Biochemist: The target is the serine-protein kinase RsbW from a Chlamydiota bacterium.

Target sequence: MTSSTRSFPTDLSILPHILSWVRKQVEDTPLDFSDKMRIELALEEAVVNMIQHGTAKKFTLICRHKPNREIEFELSDQGDSFNPLTHPERQNKDLPIEEIEVGGVGLPLMKKCMDALFYRREGEKNILTMVKNI

Starting nanobody, numbered sequentially along the chain: QVQLQESGGGLVQAGGSLRLSCAASGSISGVKAAGWYRQAPGKEREQVAGIFSGDSKEYADSVKGRFTISRDNDTVYLQMNSLKPEDTAVYYCAALVLQRSGGFDIKEYWGQGTQVTVSS

Here is the predicted structure of the unmutated complex.
Amino acid sequence: MTSSTRSFPTDLSILPHILSWVRKQVEDTPLDFSDKMRIELALEEAVVNMIQHGTAKKFTLICRHKPNREIEFELSDQGDSFNPLTHPERQNKDLPIEEIEVGGVGLPLMKKCMDALFYRREGEKNILTMVKNI
Amino acid sequence: QVQLQESGGGLVQAGGSLRLSCAASGSISGVKAAGWYRQAPGKEREQVAGIFSGDSKEYADSVKGRFTISRDNDTVYLQMNSLKPEDTAVYYCAALVLQRSGGFDIKEYWGQGTQVTVSS
């Protein structure tokens, strides 16, 4: 098992850097390009959703790689309580797919991309865990 | 629905080149990634190359330096240079597409495959 951790400001302008870090974590896994893209899309949705609906000024990503078993991402912040698994994105319900901005799909996309999703509030932290089987 | 059609396969001598094309039609606005797989007789299907939104690219080790993936709006290409007999396989195009279907869905679409045969 290996683990990598990185903290970021809650700023949409650095989203490419956040996703580059995510891509680096999956690079050496045996997942194919389709599954690697699913992970990136799910993480993008989760991060943008937290930035747009949360109150934290920074957040932390932890990636845990358990070889031949799973890759896990944990997104945590110290903002107000916000469970993304029960708070569907309403603003994009009626838009055509080509007009929906990143973060506008929400939970349905994350569920289709990952094998498991967990949320917990731990002390002052929101913690979202996202799992992809290998 | 996305429909994928490969072309450009055929018979070529070792050391030669081929360019595969994969044309996408239908509701193509949601394509997030696309790529090429291949399957040789008696072997499992393997990834050859992928291209992501934002144009980052990935290659199998066995084809690095010889194959180049690229795309142009609704078409994905695989330029195959310095071909070897072990490159002989059926090559499939695949795309990962975000689409609206009652809600949101993300789905893989596959082409029918095109035969590439590399003779000694």

Structural biologist: All structures and outcomes here are computed, and nothing has been measured.

Biochemist: The first step gives the binder arginine in place of Ser56 in CDR2, with proline in place of Leu98 and valine in place of Ile106 in CDR3. What happens?

Structural biologist: It is predicted to bind far worse, so the starting design stays. Leu98 rested on the target's Ile97, and Ile106 on its Leu109, Lys112 and Cys113. Proline may distort the loop and valine offers less hydrophobic surface, but with no reliable pose the cause stays open.

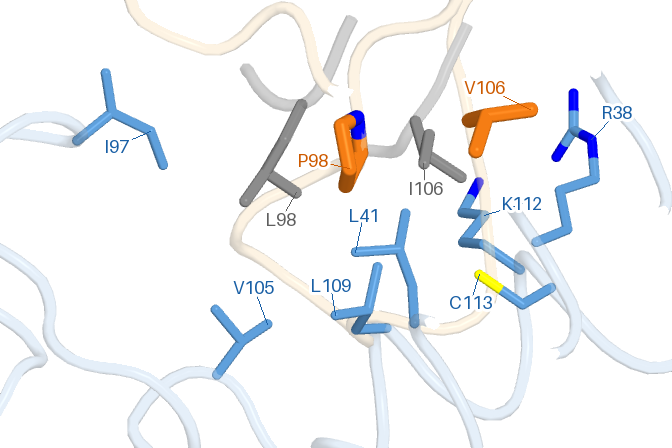
Valine in place of Ile106 and proline in place of Leu98, overlaid on the earlier pose near target Ile97, Leu109 and Lys112, with old side chains gray, new ones orange and target residues blue. Only one of the repeated predictions is pictured each time, with dashes for its possible hydrogen bonds; the text counts only contacts that most of the models share.

Biochemist: What about aspartate in place of Phe52 and arginine in place of Ser53, both in CDR2?

Structural biologist: That pair comes out behind in the prediction. Phe52 covered the target's Phe33 and Met37. Aspartate keeps only Met37 and brings a negative charge close to the target's Glu40, probably a poor trade. Arg53 only grazes the target.

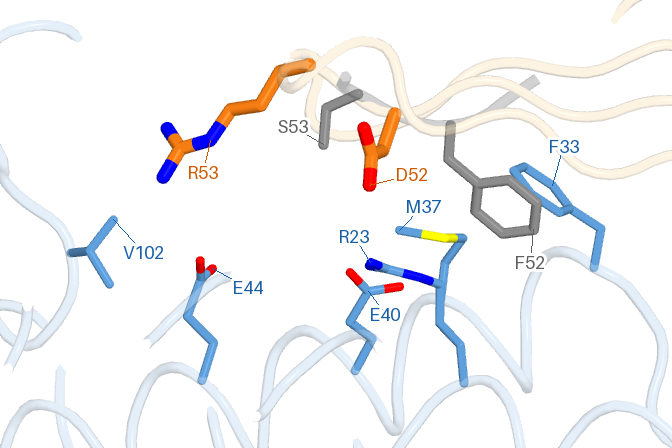
Aspartate in place of Phe52 and arginine in place of Ser53, with target Phe33, Met37 and Glu40.

Biochemist: And valine in place of Phe104, in CDR3?

Structural biologist: This is a better predicted binder and becomes the running best. The ring touched the target's Ile97, Ile100 and Val105, while valine keeps just Val105. Elsewhere, the binder's Ser53 gains hydrogen bonds to the target's Arg23 and Glu40, so the smaller residue may let the nanobody settle differently.

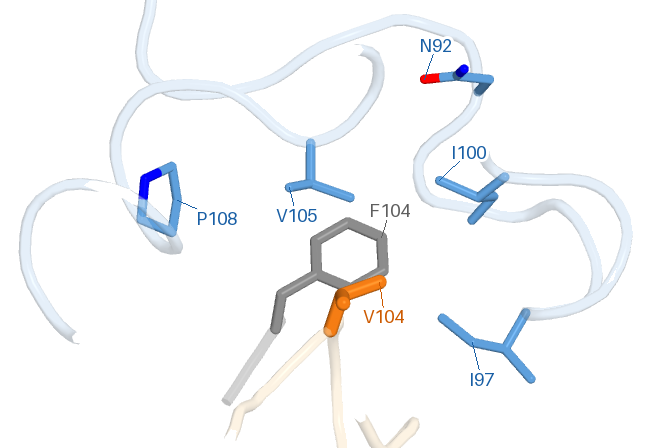
Valine in place of Phe104, with target Ile97, Ile100 and Val105.

Biochemist: How does phenylalanine in place of Ser56 fare?

Structural biologist: The calculation strongly disfavors it. Serine only brushed the target's Arg23. The ring lies against it, but the binder's Ser53 loses its hold on that arginine, which suggests the two compete.

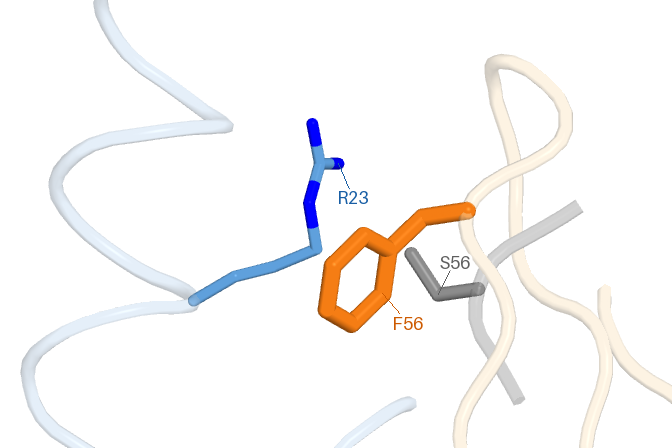
Phenylalanine in place of Ser56, with target Arg23.

Biochemist: Suppose CDR2 has leucine in place of Glu58.

Structural biologist: By the model, it is much less likely to bind. Glutamate formed a salt bridge with the target's Lys36, which leucine cannot do. The pose shifts, leucine ends up against the target's Arg23, and the binder's framework Tyr37 loses its hydrogen bond to the target's Asp32. The charge pair may help position the nanobody.

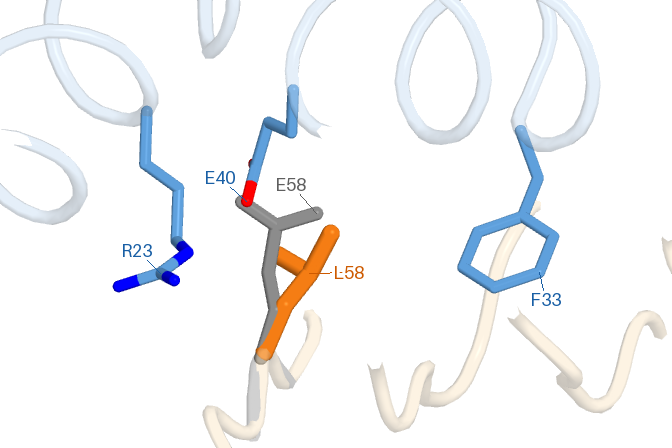
Leucine in place of Glu58, with the old binder overlaid on the new pose, near target Arg23, Phe33 and Glu40.

Biochemist: What does tyrosine in place of Phe52 do?

Structural biologist: Predicted binding is about the same, so the running best stands. The ring stays on the target's Met37 and exchanges Phe33 for Arg23 and Lys36. There seems to be room for a hydroxyl here.

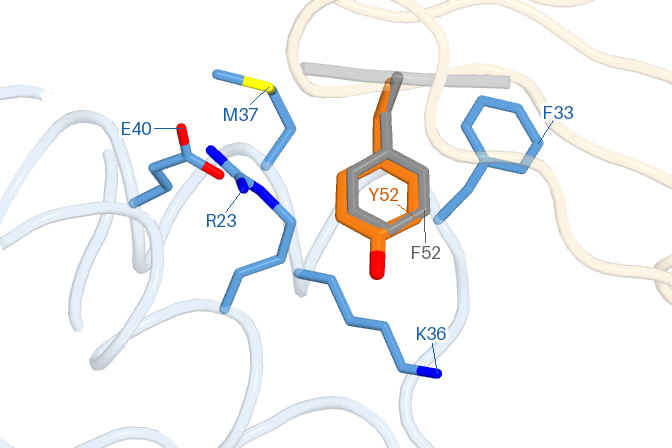
Tyrosine in place of Phe52, with target Arg23, Phe33, Lys36 and Met37.

Biochemist: Now take phenylalanine in place of Ser56 together with arginine in place of Gly102, in CDR3.

Structural biologist: That is a far poorer predicted binder. Position 102 makes no lasting contact as either residue. Phe56 again leans on the target's Arg23, and the binder's Ser53 loses its hydrogen bonds to both Arg23 and the target's Glu40, much like the disruption from phenylalanine alone.

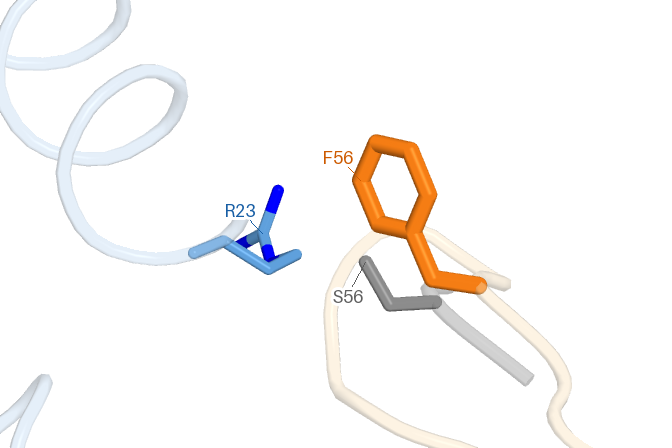
Phenylalanine in place of Ser56, with target Arg23.

Biochemist: What of aspartate in place of Gly35 in CDR1, proline in place of Ser56 and arginine in place of Glu58?

Structural biologist: The trio falls far behind in the prediction. Arg58 trades the salt bridge with the target's Lys36 for bridges with its Glu27 and Glu40, and the pose shifts. Asp35 puts a charge against the target's hydrophobic Met37, while Pro56 hardly meets the target. The new bridges apparently cannot offset the disturbance, though no single substitution can be blamed.

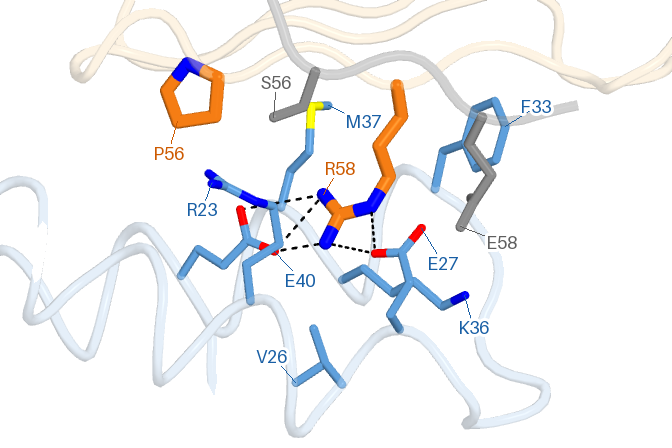
Arginine in place of Glu58 and proline in place of Ser56, with target Arg23, Glu27, Lys36 and Glu40.

Biochemist: The next step has serine in place of Ala33 in CDR1, arginine in place of Ser53 and lysine in place of Leu96 in CDR3.

Structural biologist: Predicted binding is much worse, and no dependable pose emerges. Ala33 sat on the target's Phe33 and Met37, Leu96 on its Met37 and Arg38, and Ser53 bonded to its Arg23 and Glu40. Plausibly the greasy patch resists polar groups, and the added positive charges are repelled by the target's arginines.

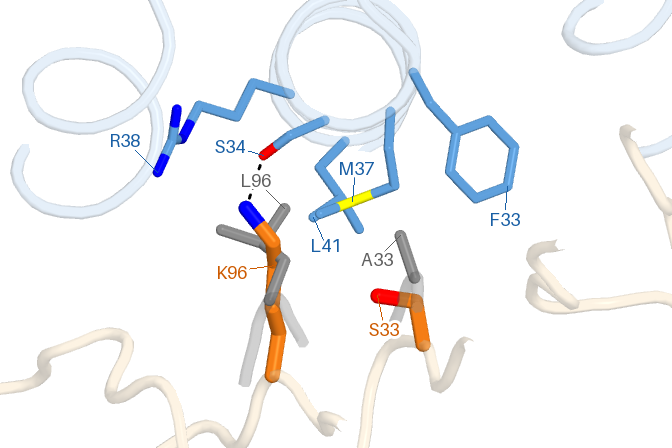
Lysine in place of Leu96 and serine in place of Ala33, with target Phe33, Met37 and Arg38.

Biochemist: How about tyrosine in place of Phe52, aspartate in place of Gly54 and arginine in place of Gly102?

Structural biologist: The calculation favors this set, and all three carry forward. Asp54 forms a salt bridge with the target's Arg23, where glycine had no steady contact. Tyr52 reaches that arginine while keeping the target's Phe33 and Met37, and the binder's Ser56 takes over from Ser53 in hydrogen bonding to it. Arg102 finds no stable partner. Surrounding Arg23 may explain the gain, but the credit belongs to the set.

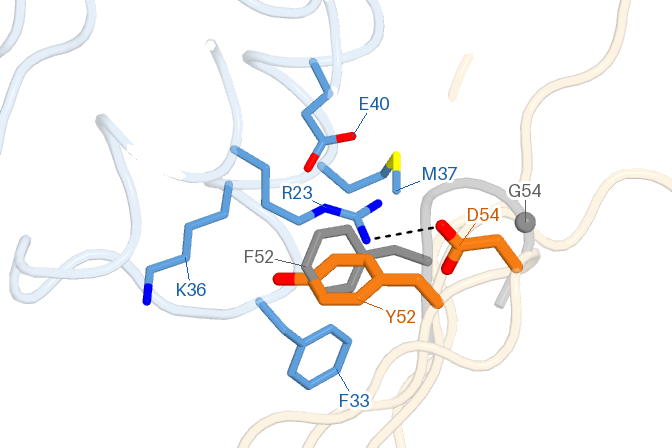
Tyrosine in place of Phe52 and aspartate in place of Gly54, with target Arg23, Phe33 and Met37.

Biochemist: Then what happens with asparagine in place of Asp54?

Structural biologist: It is far less likely to bind, by the model. Asparagine has a similar shape but no charge. The salt bridge to the target's Arg23 goes, as does the binder's Tyr52 contact with it. In this setting, nothing seems to make up for those losses.

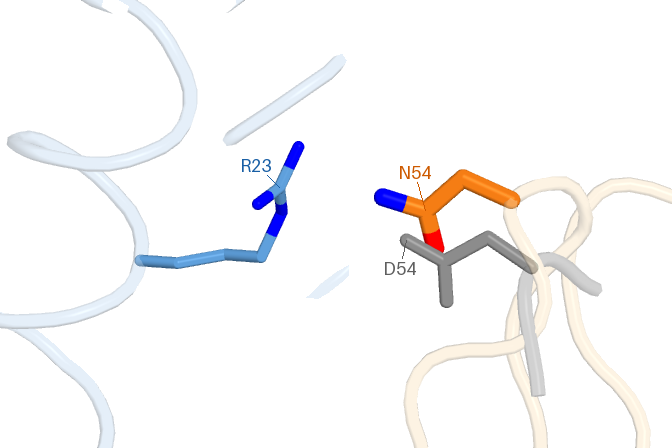
Asparagine in place of Asp54, with target Arg23.

Biochemist: And methionine in place of Tyr52, with histidine in place of Glu108 in CDR3?

Structural biologist: The result is a poorer predicted binder. Methionine still covers the target's Phe33 and Met37 but misses Arg23. Histidine keeps the hydrogen bond to the target's Ser34 but gives up glutamate's salt bridge with Arg38. Either loss could matter.

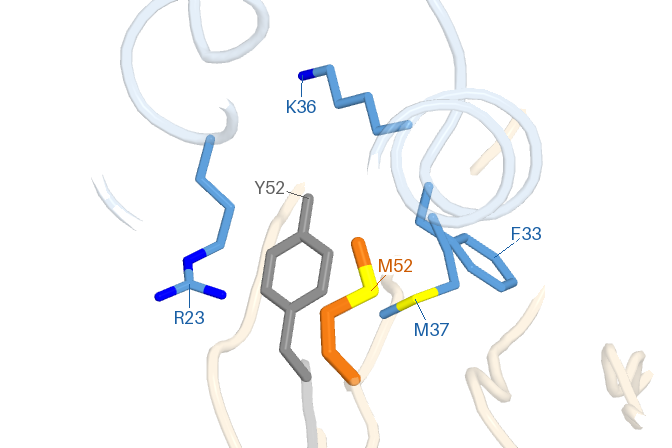
Methionine in place of Tyr52, with target Arg23, Phe33 and Met37.

Biochemist: Consider aspartate in place of Gly50 in CDR2, asparagine in place of Arg102 and proline in place of Glu108.

Structural biologist: These are heavily disfavored by the calculation, which cannot place the binder with confidence. Gly50 lay at the edge of the target's Phe33, an unpromising spot for a charge, and proline cannot reproduce Glu108's bonds to the target's Ser34 and Arg38. Arg102 had no steady contact to lose. Without a pose, these are only clues.

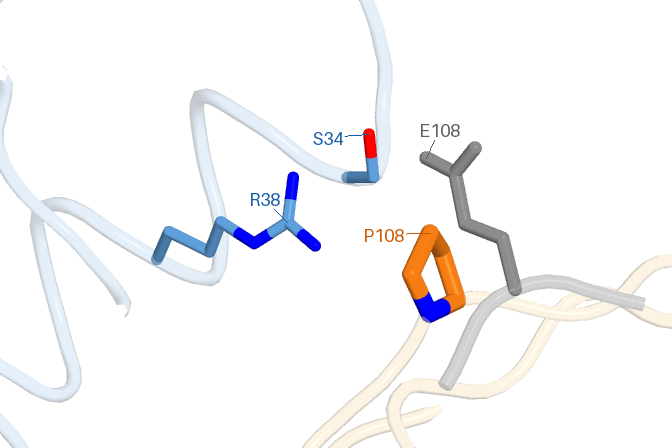
Proline in place of Glu108, with target Ser34 and Arg38.

Biochemist: What about valine in place of Gly35 and valine in place of Glu58?

Structural biologist: The pair is predicted to bind much worse. Val58 still touches the target's Phe33, but the bridge to Lys36 is gone. Val35 presses on the target's Phe33 and Met37, while the binder's Ala33 and Tyr37 lose contact with Phe33, so the added bulk may crowd them out.

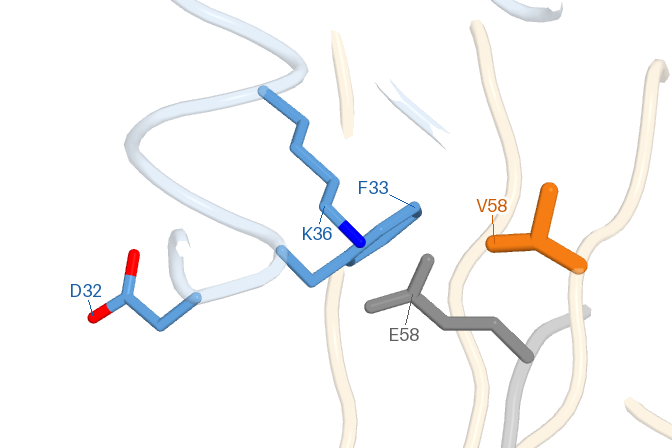
Valine in place of Glu58, with target Asp32, Phe33 and Lys36.

Biochemist: And phenylalanine in place of Ser56, combined with leucine in place of Ile106?

Structural biologist: This comes out ahead in the prediction and is the new running best. Leu106 keeps the target's Lys112 and adds Arg38. Nearby, the binder's Leu98 gains the target's Leu109, and Val104 gains its Pro108 and Lys112, although the binder's Asp105 loses a salt bridge. Phe56 swaps serine's hydrogen bond to the target's Arg23 for packing. It may be tolerated now because Ser53 has no bond there left to lose, but this step cannot separate the two substitutions.

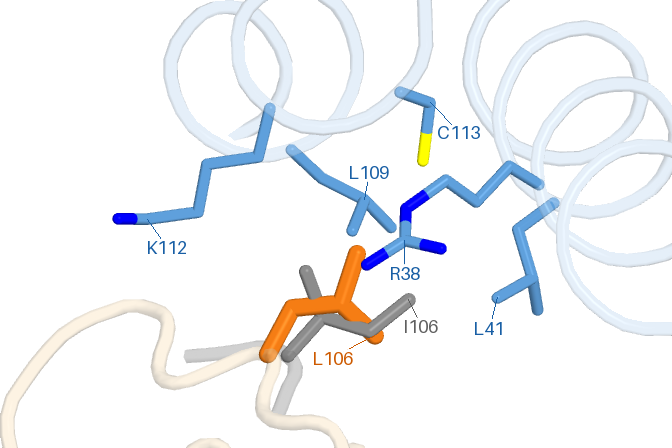
Leucine in place of Ile106, with target Arg38, Leu109 and Lys112.

Biochemist: What does alanine in place of Asp54 do?

Structural biologist: The prediction is essentially unchanged, so aspartate stays. The salt bridge with the target's Arg23 disappears, but the binder's Ser53 returns to that arginine and bonds to the target's Glu40. This may compensate, as it did not with asparagine in the earlier background. The bridge therefore looks replaceable.

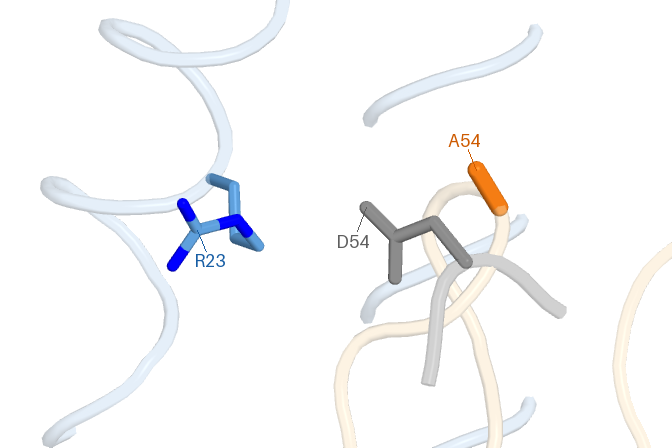
Alanine in place of Asp54, with target Arg23.

Biochemist: How about arginine in place of Lys32 in CDR1, tryptophan in place of Leu98 and arginine in place of Leu106?

Structural biologist: That is a much poorer predicted binder, with no trustworthy pose. Lys32 lay along the target's Met37 and Leu41, Leu98 against its Leu109, and Leu106 against its Arg38 and Lys112. Larger side chains may not fit, and Arg106 would face two positive charges, but the cause is uncertain.

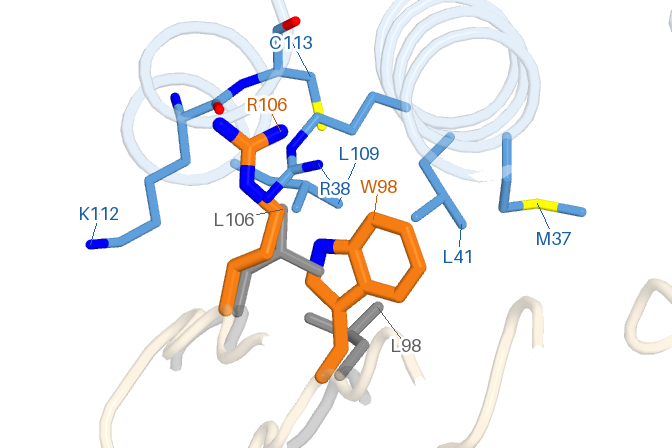
Arginine in place of Leu106 and tryptophan in place of Leu98, overlaid on the earlier pose near target Arg38, Leu109 and Lys112.

Biochemist: Which design is best overall?

Structural biologist: The one carrying Tyr52, Asp54, Phe56, Arg102, Val104 and Leu106. It is predicted to bind far better than the start, with a confidently modelled interface.

Its sequence: QVQLQESGGGLVQAGGSLRLSCAASGSISGVKAAGWYRQAPGKEREQVAGIYSDDFKEYADSVKGRFTISRDNDTVYLQMNSLKPEDTAVYYCAALVLQRSRGVDLKEYWGQGTQVTVSS

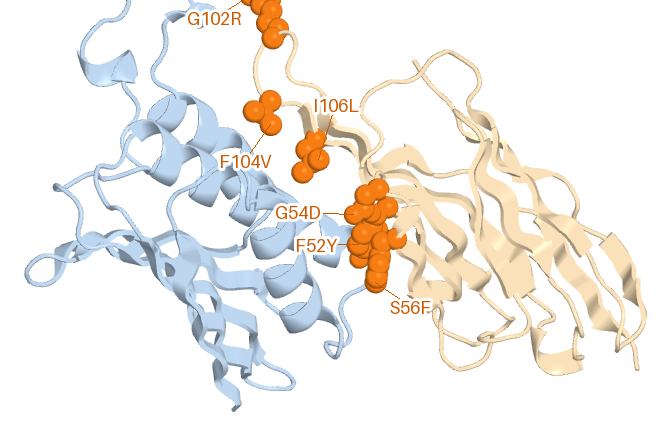
The whole final complex, with the target pale blue, the binder pale orange and side chains that differ from the start as orange spheres.

Biochemist: So what does this target want from a binder?

Structural biologist: The predictions favor close, uncharged cover for its Phe33 and Met37, supplied by the binder's Ala33, Tyr37, Leu96 and an aromatic ring at 52. Around that patch they favor acidic residues, with Glu58 facing the target's Lys36 and Glu108 facing its Arg38. The target's Arg23 accepts several arrangements, so the binder's positions 52 to 56 are best chosen together. In CDR3, moderately sized aliphatic residues at 98, 104 and 106 suit the target's Pro108, Leu109 and Lys112.

The clearest thing to avoid is losing Glu58. Judging only from combined substitutions, the predictions also discourage charge at binder positions 50, 52, 96 and 106, a side chain at 35, and proline in CDR3.